# Substitutions in a minibinder against a CopG family ribbon-helix-helix protein

The target was a ribbon-helix-helix protein of the CopG family, from Euryarchaeota.

Target sequence: MSNTEFGVLVTDELVEELNELTEECVDLQASRSEVVEAILTAYFQSDVDHEARVRELIIRRRKGTL

Starting minibinder: SILDVIDEMLEKFPPPLRPLIERIKKTVEEAEKSDSEEAKEKKKKALRALLILAKIGILFLPDEEVEEYIKEVKKALEE

Modelled complex:
Amino acid sequence: MSNTEFGVLVTDELVEELNELTEECVDLQASRSEVVEAILTAYFQSDVDHEARVRELIIRRRKGTL
Amino acid sequence: SILDVIDEMLEKFPPPLRPLIERIKKTVEEAEKSDSEEAKEKKKKALRALLILAKIGILFLPDEEVEEYIKEVKKALEE
């Protein structure tokens, strides 16, 4: 398995939440990357319509209701 | 109880997130054995992480279920 590094721009608030969640998992020795990977894996393994859900969430964020 | 809410989240969230939720559950269980200020702060920190996980539920759960989890975790944080 190879890992890929890529950059994204997200809000400071999301970074703080990601760090806080990762800190609670320190006993698992989980990195921030592993936490992000777990979230993405959970999303893509779910039964939702991924394209439709992402579109809806983008709209909510642009309108400030997220 | 908040432990009942956590158990429901364990059932509803996809498997990749369950180890995180289980870690949080263990922290809350251990903190509830003590009345010390250290235990109260440890529980509060774990519940803040749980709130973050509850909000992530918008990715795969109905809005109504997510809002109920958020409400219950916020209530526990105020106690």

All structures, and the effect of every substitution, were inferred from computer predictions rather than measured.

## p.Ile52Arg

With p.Ile52Arg applied in the binder's third helix, predicted binding was reduced. Isoleucine had rested against the target's Glu17, Glu20 and Leu21. Arginine formed salt bridges with both glutamates but left the leucine, and the binder's Thr27, Lys45 and Arg48 lost their polar links to the target. The new charge pairs apparently did not repay what they displaced, so the starting design remained the current lead.

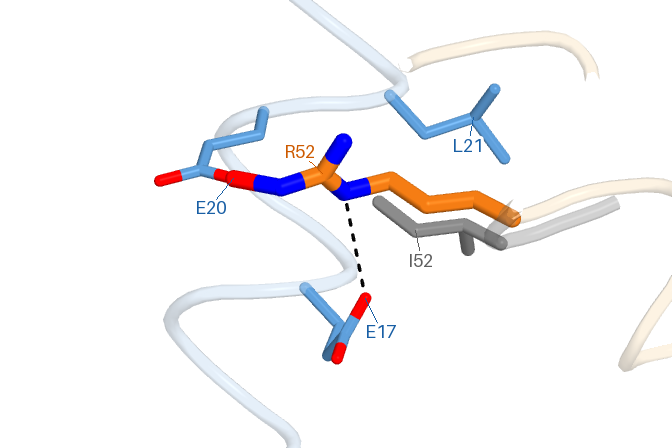
The binder's p.Ile52Arg, with the old side chain in gray, the new one in orange, and target Glu17, Glu20 and Leu21 in blue. These views use one predicted model apiece and draw its polar contacts as dashes; a bond that most other predictions lack is treated as absent in the text.

## p.Leu17Met and p.Lys55Ala

In the mutant with p.Leu17Met and p.Lys55Ala, modelled recognition of the target was poorer than in the current lead. In helix 2, methionine kept leucine's contacts with target Ile39 and Ala42 but missed Ala38, as did the binder's neighboring Pro16. In helix 3, alanine gave up a salt bridge to target Glu17. Either loss could have outweighed a new contact between binder Phe60 and target Tyr43.

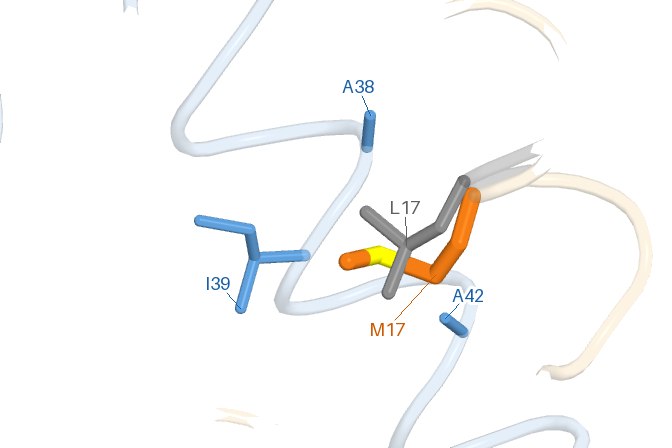
The p.Leu17Met substitution beside target Ala38, Ile39 and Ala42.

## p.Leu59Gly and p.Phe60Gln

Carrying p.Leu59Gly and p.Phe60Gln, the binder was expected to attach far less firmly. Leu59, at the end of helix 3, had lain against target Tyr43 and made a backbone hydrogen bond to target Arg53, while Phe60 in the following loop met target Ala42. The mutant could not be placed reliably on the target. Stripping away two adjacent hydrophobic side chains was a plausible cause.

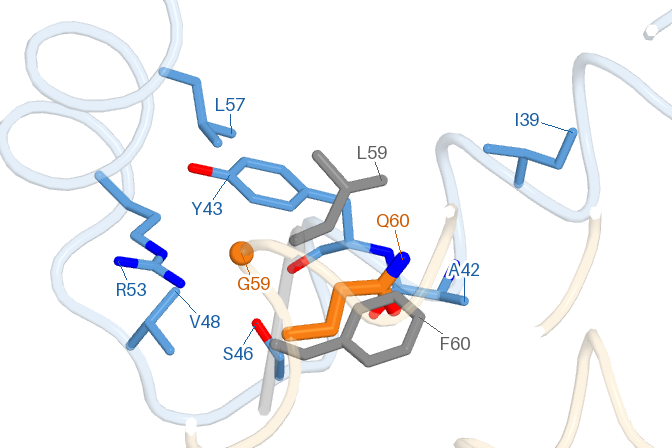
The p.Leu59Gly and p.Phe60Gln substitutions, with target residues including Ala42, Tyr43 and Arg53.

## p.Pro14Phe

Relative to the current lead, p.Pro14Phe was predicted to be highly detrimental to binding. This proline sat in the loop before helix 2, touching target Ala42. With phenylalanine, no trustworthy arrangement of the complex emerged, so there were no new contacts to read. Proline restricts the backbone and takes little room, and the loop may have needed both properties.

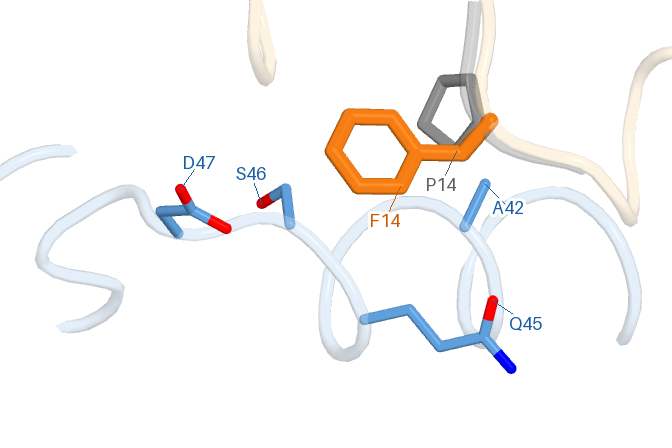
The p.Pro14Phe substitution near target Ala42, Gln45, Ser46 and Asp47.

## p.Leu20Phe and p.Lys42Arg

With p.Leu20Phe and p.Lys42Arg applied, computed binding was enhanced. Leu20 in helix 2 had reached only target Cys25, whereas phenylalanine also reached Leu28, Ala30, Val35 and Ala38, a largely nonpolar patch suited to a broad ring. In helix 3, Arg42 formed a salt bridge with target Glu24 where lysine had lacked a steady partner, although binder Thr27 lost its hydrogen bond to that glutamate. Either substitution could have helped, and both went forward into the current lead.

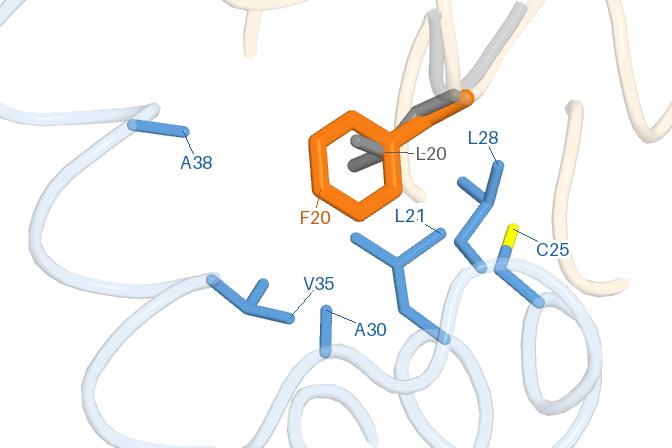
The p.Leu20Phe substitution among target Leu21, Cys25, Leu28, Ala30, Val35 and Ala38.

## p.Ile58Arg

In the p.Ile58Arg mutant, predicted recognition was poorer than in the current lead. Ile58, late in helix 3, had leaned on the target's Leu57 and Leu66. Arginine preserved the Leu66 contact and the backbone hydrogen bond to target Arg53, but let go of Leu57. A branched hydrocarbon probably suited these leucines better than a flexible, charged side chain.

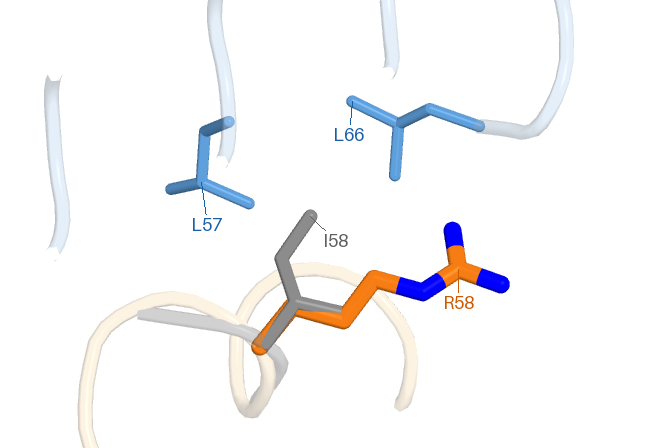
The p.Ile58Arg substitution next to target Leu57 and Leu66.

## p.Arg42Thr and p.Phe60Met

Carrying p.Arg42Thr and p.Phe60Met, the binder was expected to attach about as firmly as the current lead, which was retained. Threonine dropped the salt bridge to target Glu24, and binder Ile58 slipped off target Leu66. Methionine settled against target Ala42 and Tyr43, which the loop's phenylalanine had only grazed in the current lead. Either the Arg42 bridge mattered little, or the new packing made up for it.

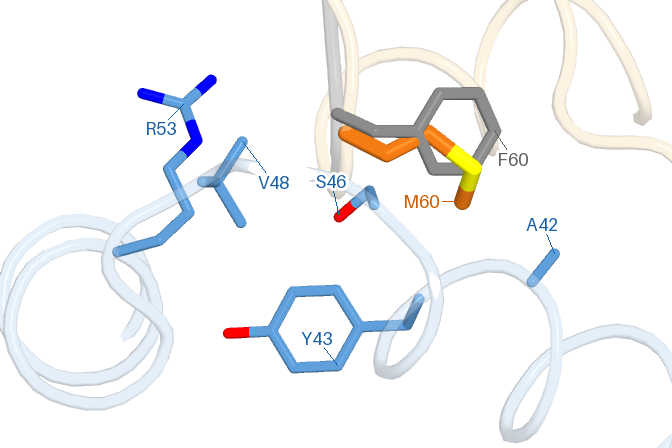
The p.Phe60Met substitution with target Ala42, Tyr43, Ser46, Val48 and Arg53.

## p.Ile52Lys

The p.Ile52Lys substitution was computed to be detrimental to binding. Lysine kept isoleucine's contacts with target Glu17, Glu20 and Leu21 and added a salt bridge to Glu20. However, the binder's Arg48 and Lys55 lost their own bridges to those glutamates. As with arginine earlier, a positive charge here seemed to compete with its neighbors for the same partners.

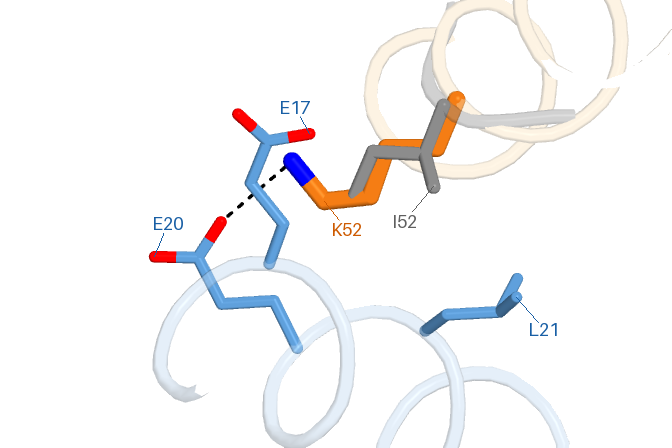
The p.Ile52Lys substitution facing target Glu17, Glu20 and Leu21.

## p.Arg23Val and p.Ile70Lys

With p.Arg23Val and p.Ile70Lys applied, modelled binding was enhanced. In helix 2, valine gave up arginine's salt bridge to target Asp27 but still touched Cys25 and Leu28. Binder Pro19 gained a contact with target Leu28, while Phe20 lost target Ala30. A compact nonpolar residue may have fitted this patch more comfortably. Position 70, in helix 4, had no lasting target contact before or after, though an indirect contribution remained possible. Both substitutions joined the current lead.

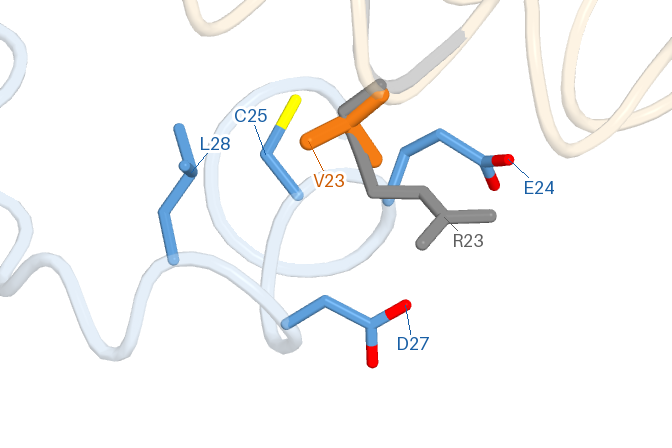
The p.Arg23Val substitution beside target Glu24, Cys25, Asp27 and Leu28.

## p.Ile52Ala and p.Asp63Glu

In the mutant with p.Ile52Ala and p.Asp63Glu, predicted recognition was far poorer than in the current lead. Alanine lost isoleucine's hold on target Glu20 and Leu21 and merely brushed Glu17, and binder Arg48 lost its salt bridge. In helix 4, glutamate preserved aspartate's pairing with target Arg60. The missing bulk at position 52 was therefore the likelier cause, although it was not tested alone.

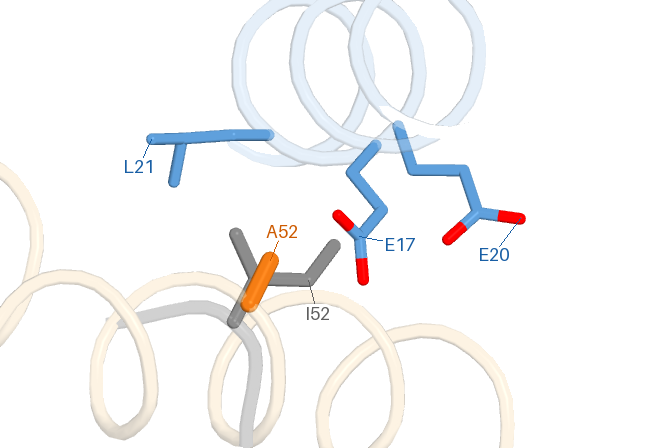
The p.Ile52Ala substitution opposite target Glu17, Glu20 and Leu21.

## p.Pro14Ile and p.Ala49Phe

Carrying p.Pro14Ile and p.Ala49Phe, the binder was expected to attach much less firmly. Pro14 had touched target Ala42, and Ala49 in helix 3 had sat against target Glu24, but the mutant's position on the target was uncertain. A ring in place of a methyl group might have crowded the interface. Then again, replacing the proline had already been very costly by itself.

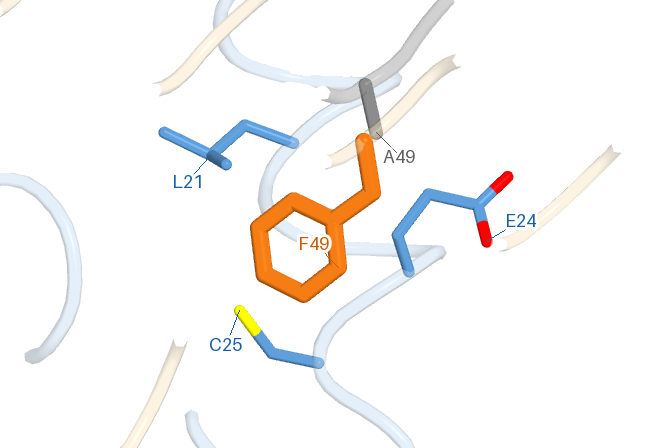
The p.Ala49Phe substitution near target Leu21, Glu24 and Cys25.

## p.Ile56Arg

Relative to the current lead, p.Ile56Arg was predicted to be roughly neutral, and it was not kept. This helix 3 position exchanged its contact with target Ile39 for one with Leu14 and for salt bridges to Glu13 and Glu17. Binder Lys55 also paired with target Glu13, while Ile52 lost target Leu21. The added charge pairs appeared to offset the lost hydrophobic contacts and no more.

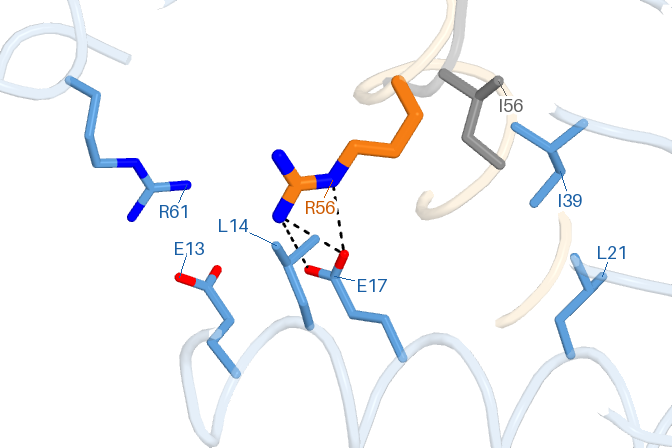
The p.Ile56Arg substitution, with target residues including Glu13, Leu14, Glu17 and Ile39.

## p.Pro19Gln and p.Ile24Leu

With p.Pro19Gln and p.Ile24Leu applied in helix 2, computed binding was essentially maintained. Glutamine touched target Leu28, as proline had. Leucine lay against target Glu24 and Cys25, where isoleucine had only skimmed Glu24, but binder Val23 lost its Cys25 contact and Arg42 its salt bridge. Contacts seemed simply to have been redistributed, and the current lead stood.

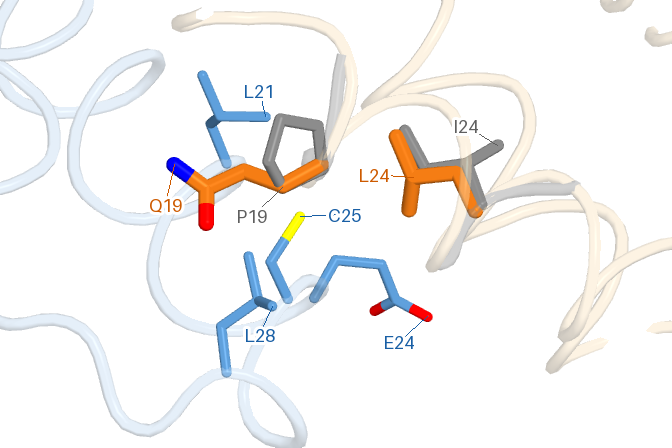
The p.Ile24Leu and p.Pro19Gln substitutions with target Leu21, Glu24, Cys25 and Leu28.

## p.Lys45Arg and p.Lys55Arg

In the mutant with p.Lys45Arg and p.Lys55Arg, both in helix 3, modelled recognition was about equal to that of the current lead. Arg45 turned a glancing contact with target Glu24 into a salt bridge, and Arg55 reproduced lysine's bridge to target Glu17. Surface charge pairs compete with water, which might explain why the extra one brought so little. Neither substitution was adopted.

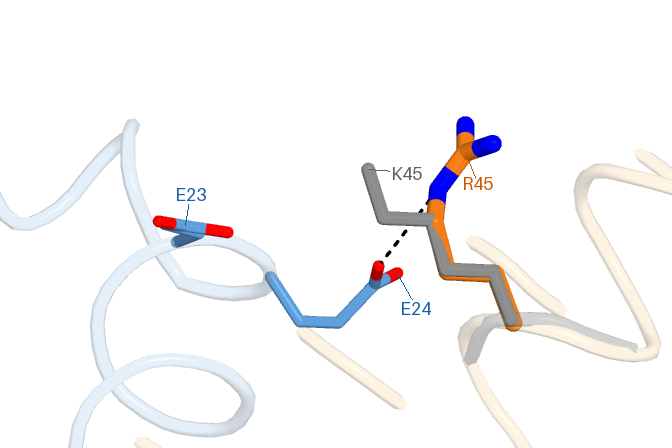
The p.Lys45Arg substitution next to target Glu23 and Glu24.

## p.Leu59His

Carrying p.Leu59His, the binder was expected to attach far less firmly. Leucine had supplied packing against target Tyr43 and a backbone hydrogen bond to target Arg53, whereas histidine yielded no dependable model of the complex. Binder Phe60 was left intact this time, so position 59 mattered in its own right. Taken with the glycine mutant, this suggested a need for a substantial nonpolar side chain.

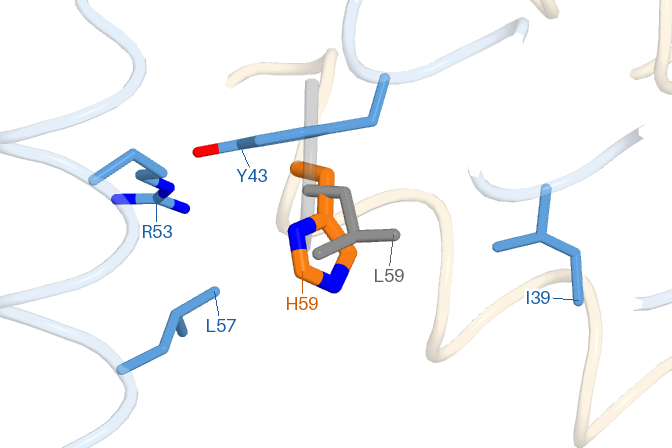
The p.Leu59His substitution among target Ile39, Tyr43, Arg53 and Leu57.

## p.Pro14Leu and p.Leu53Phe

Together, p.Pro14Leu and p.Leu53Phe were predicted to be strongly detrimental to binding. Leucine in the loop scarcely reached proline's partner, target Ala42, while phenylalanine in helix 3 kept the contact with target Leu21. The binder's Pro16, Pro19 and Val23 lost target Ala38, Leu28 and Cys25, respectively, although other contacts appeared. Helix 2 may have shifted, and either substitution could have been responsible.

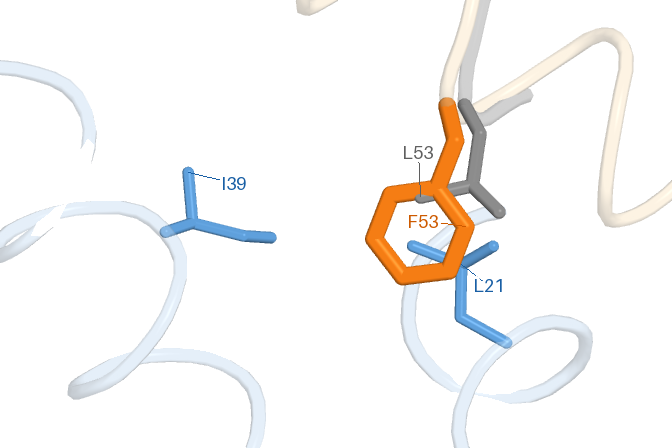
The p.Leu53Phe substitution beside target Leu21 and Ile39.

## p.Ala46Pro and p.Arg48Glu

With p.Ala46Pro and p.Arg48Glu applied in helix 3, computed binding was roughly maintained, leaving the current lead in place. Proline pressed against target Glu24, which alanine had hardly met. Glu48 replaced a salt bridge to target Glu20 with a close pairing of negative charges, and binder Arg42 lost its bridge too. The contacts did not readily explain this tolerance, unless those bridges were worth little.

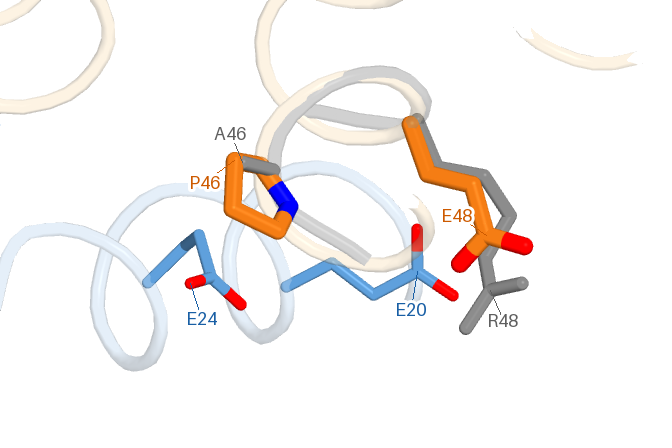
The p.Arg48Glu and p.Ala46Pro substitutions facing target Glu20 and Glu24.

## p.Arg48Lys and p.Leu53His

In the mutant with p.Arg48Lys and p.Leu53His, predicted recognition was much poorer than in the current lead. Lysine failed to keep the salt bridge to target Glu20. Histidine still met target Leu21, but the binder's Pro19, Val23 and Ile58 each lost nonpolar contact. Since position 48 had just tolerated a charge reversal, suspicion fell mainly on setting a polar ring against the target's leucine.

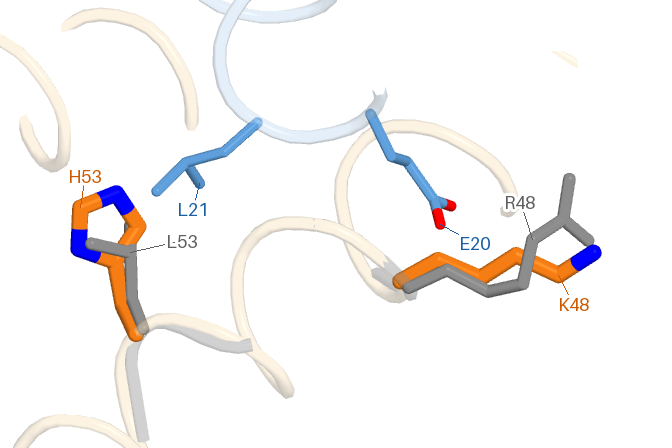
The p.Leu53His and p.Arg48Lys substitutions near target Glu20 and Leu21.

## p.Thr27Lys

Carrying p.Thr27Lys, the binder was expected to attach more firmly. In the current lead, this helix 2 threonine had only grazed target Glu24. Lysine lay along that residue, paired with its charge and hydrogen-bonded to its backbone. Binder Ala46 also gained a backbone hydrogen bond to Glu24, and binder Ile24 met target Cys25, while Arg42 lost its bridge. Lysine's reach and charge probably both helped, and the substitution was kept.

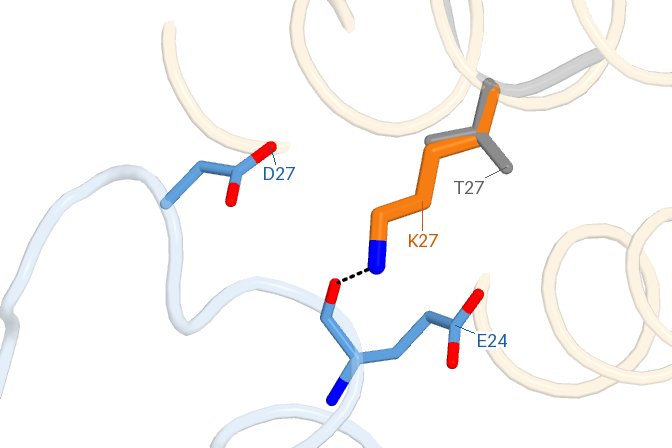
The p.Thr27Lys substitution with target Glu24 and Asp27.

## What the predictions favored

The best design overall combined p.Leu20Phe, p.Arg23Val, p.Thr27Lys, p.Lys42Arg and p.Ile70Lys. Its predicted binding was far better than that of the starting design, and its interface was modelled with confidence.

Final sequence: SILDVIDEMLEKFPPPLRPFIEVIKKKVEEAEKSDSEEAKERKKKALRALLILAKIGILFLPDEEVEEYKKEVKKALEE

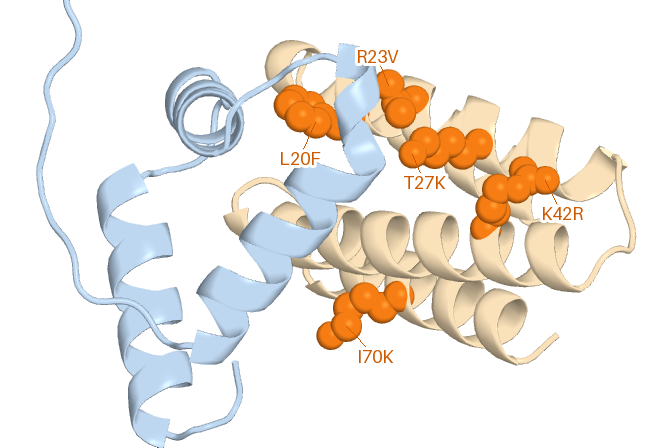
The whole final complex, with the target in pale blue, the binder in pale orange, and side chains that differ from the start as orange spheres.

On binder helix 2, the predictions favored nonpolar cover for the target surface formed by Cys25, Leu28, Val35, Ala38, Ile39 and Ala42. That meant Pro16 and Leu17, an aromatic ring at position 20 and a compact side chain at 23, although the last two each arrived with a second substitution. The one gain traced to a single substitution came from lysine at binder position 27, engaging target Glu24.

On helix 3, they favored aliphatic side chains: Ile52 and Leu53 against target Leu21, Ile58 against target Leu57, and Leu59 against target Tyr43. The binder's Lys55 and Asp63 retained salt bridges to target Glu17 and Arg60, respectively. Binder positions 42, 45, 48, 56 and 60 allowed some variation, mostly in paired substitutions.

The predictions argued against replacing the binder's Pro14, putting positive charge at 52 or 58, or putting histidine at 59. Paired substitutions also cast doubt on shrinking residue 52 and on rings at 49 or 53. Despite the target's many glutamates, an extra salt bridge was no guarantee of better predicted binding, particularly when it displaced existing bridges or hydrophobic packing.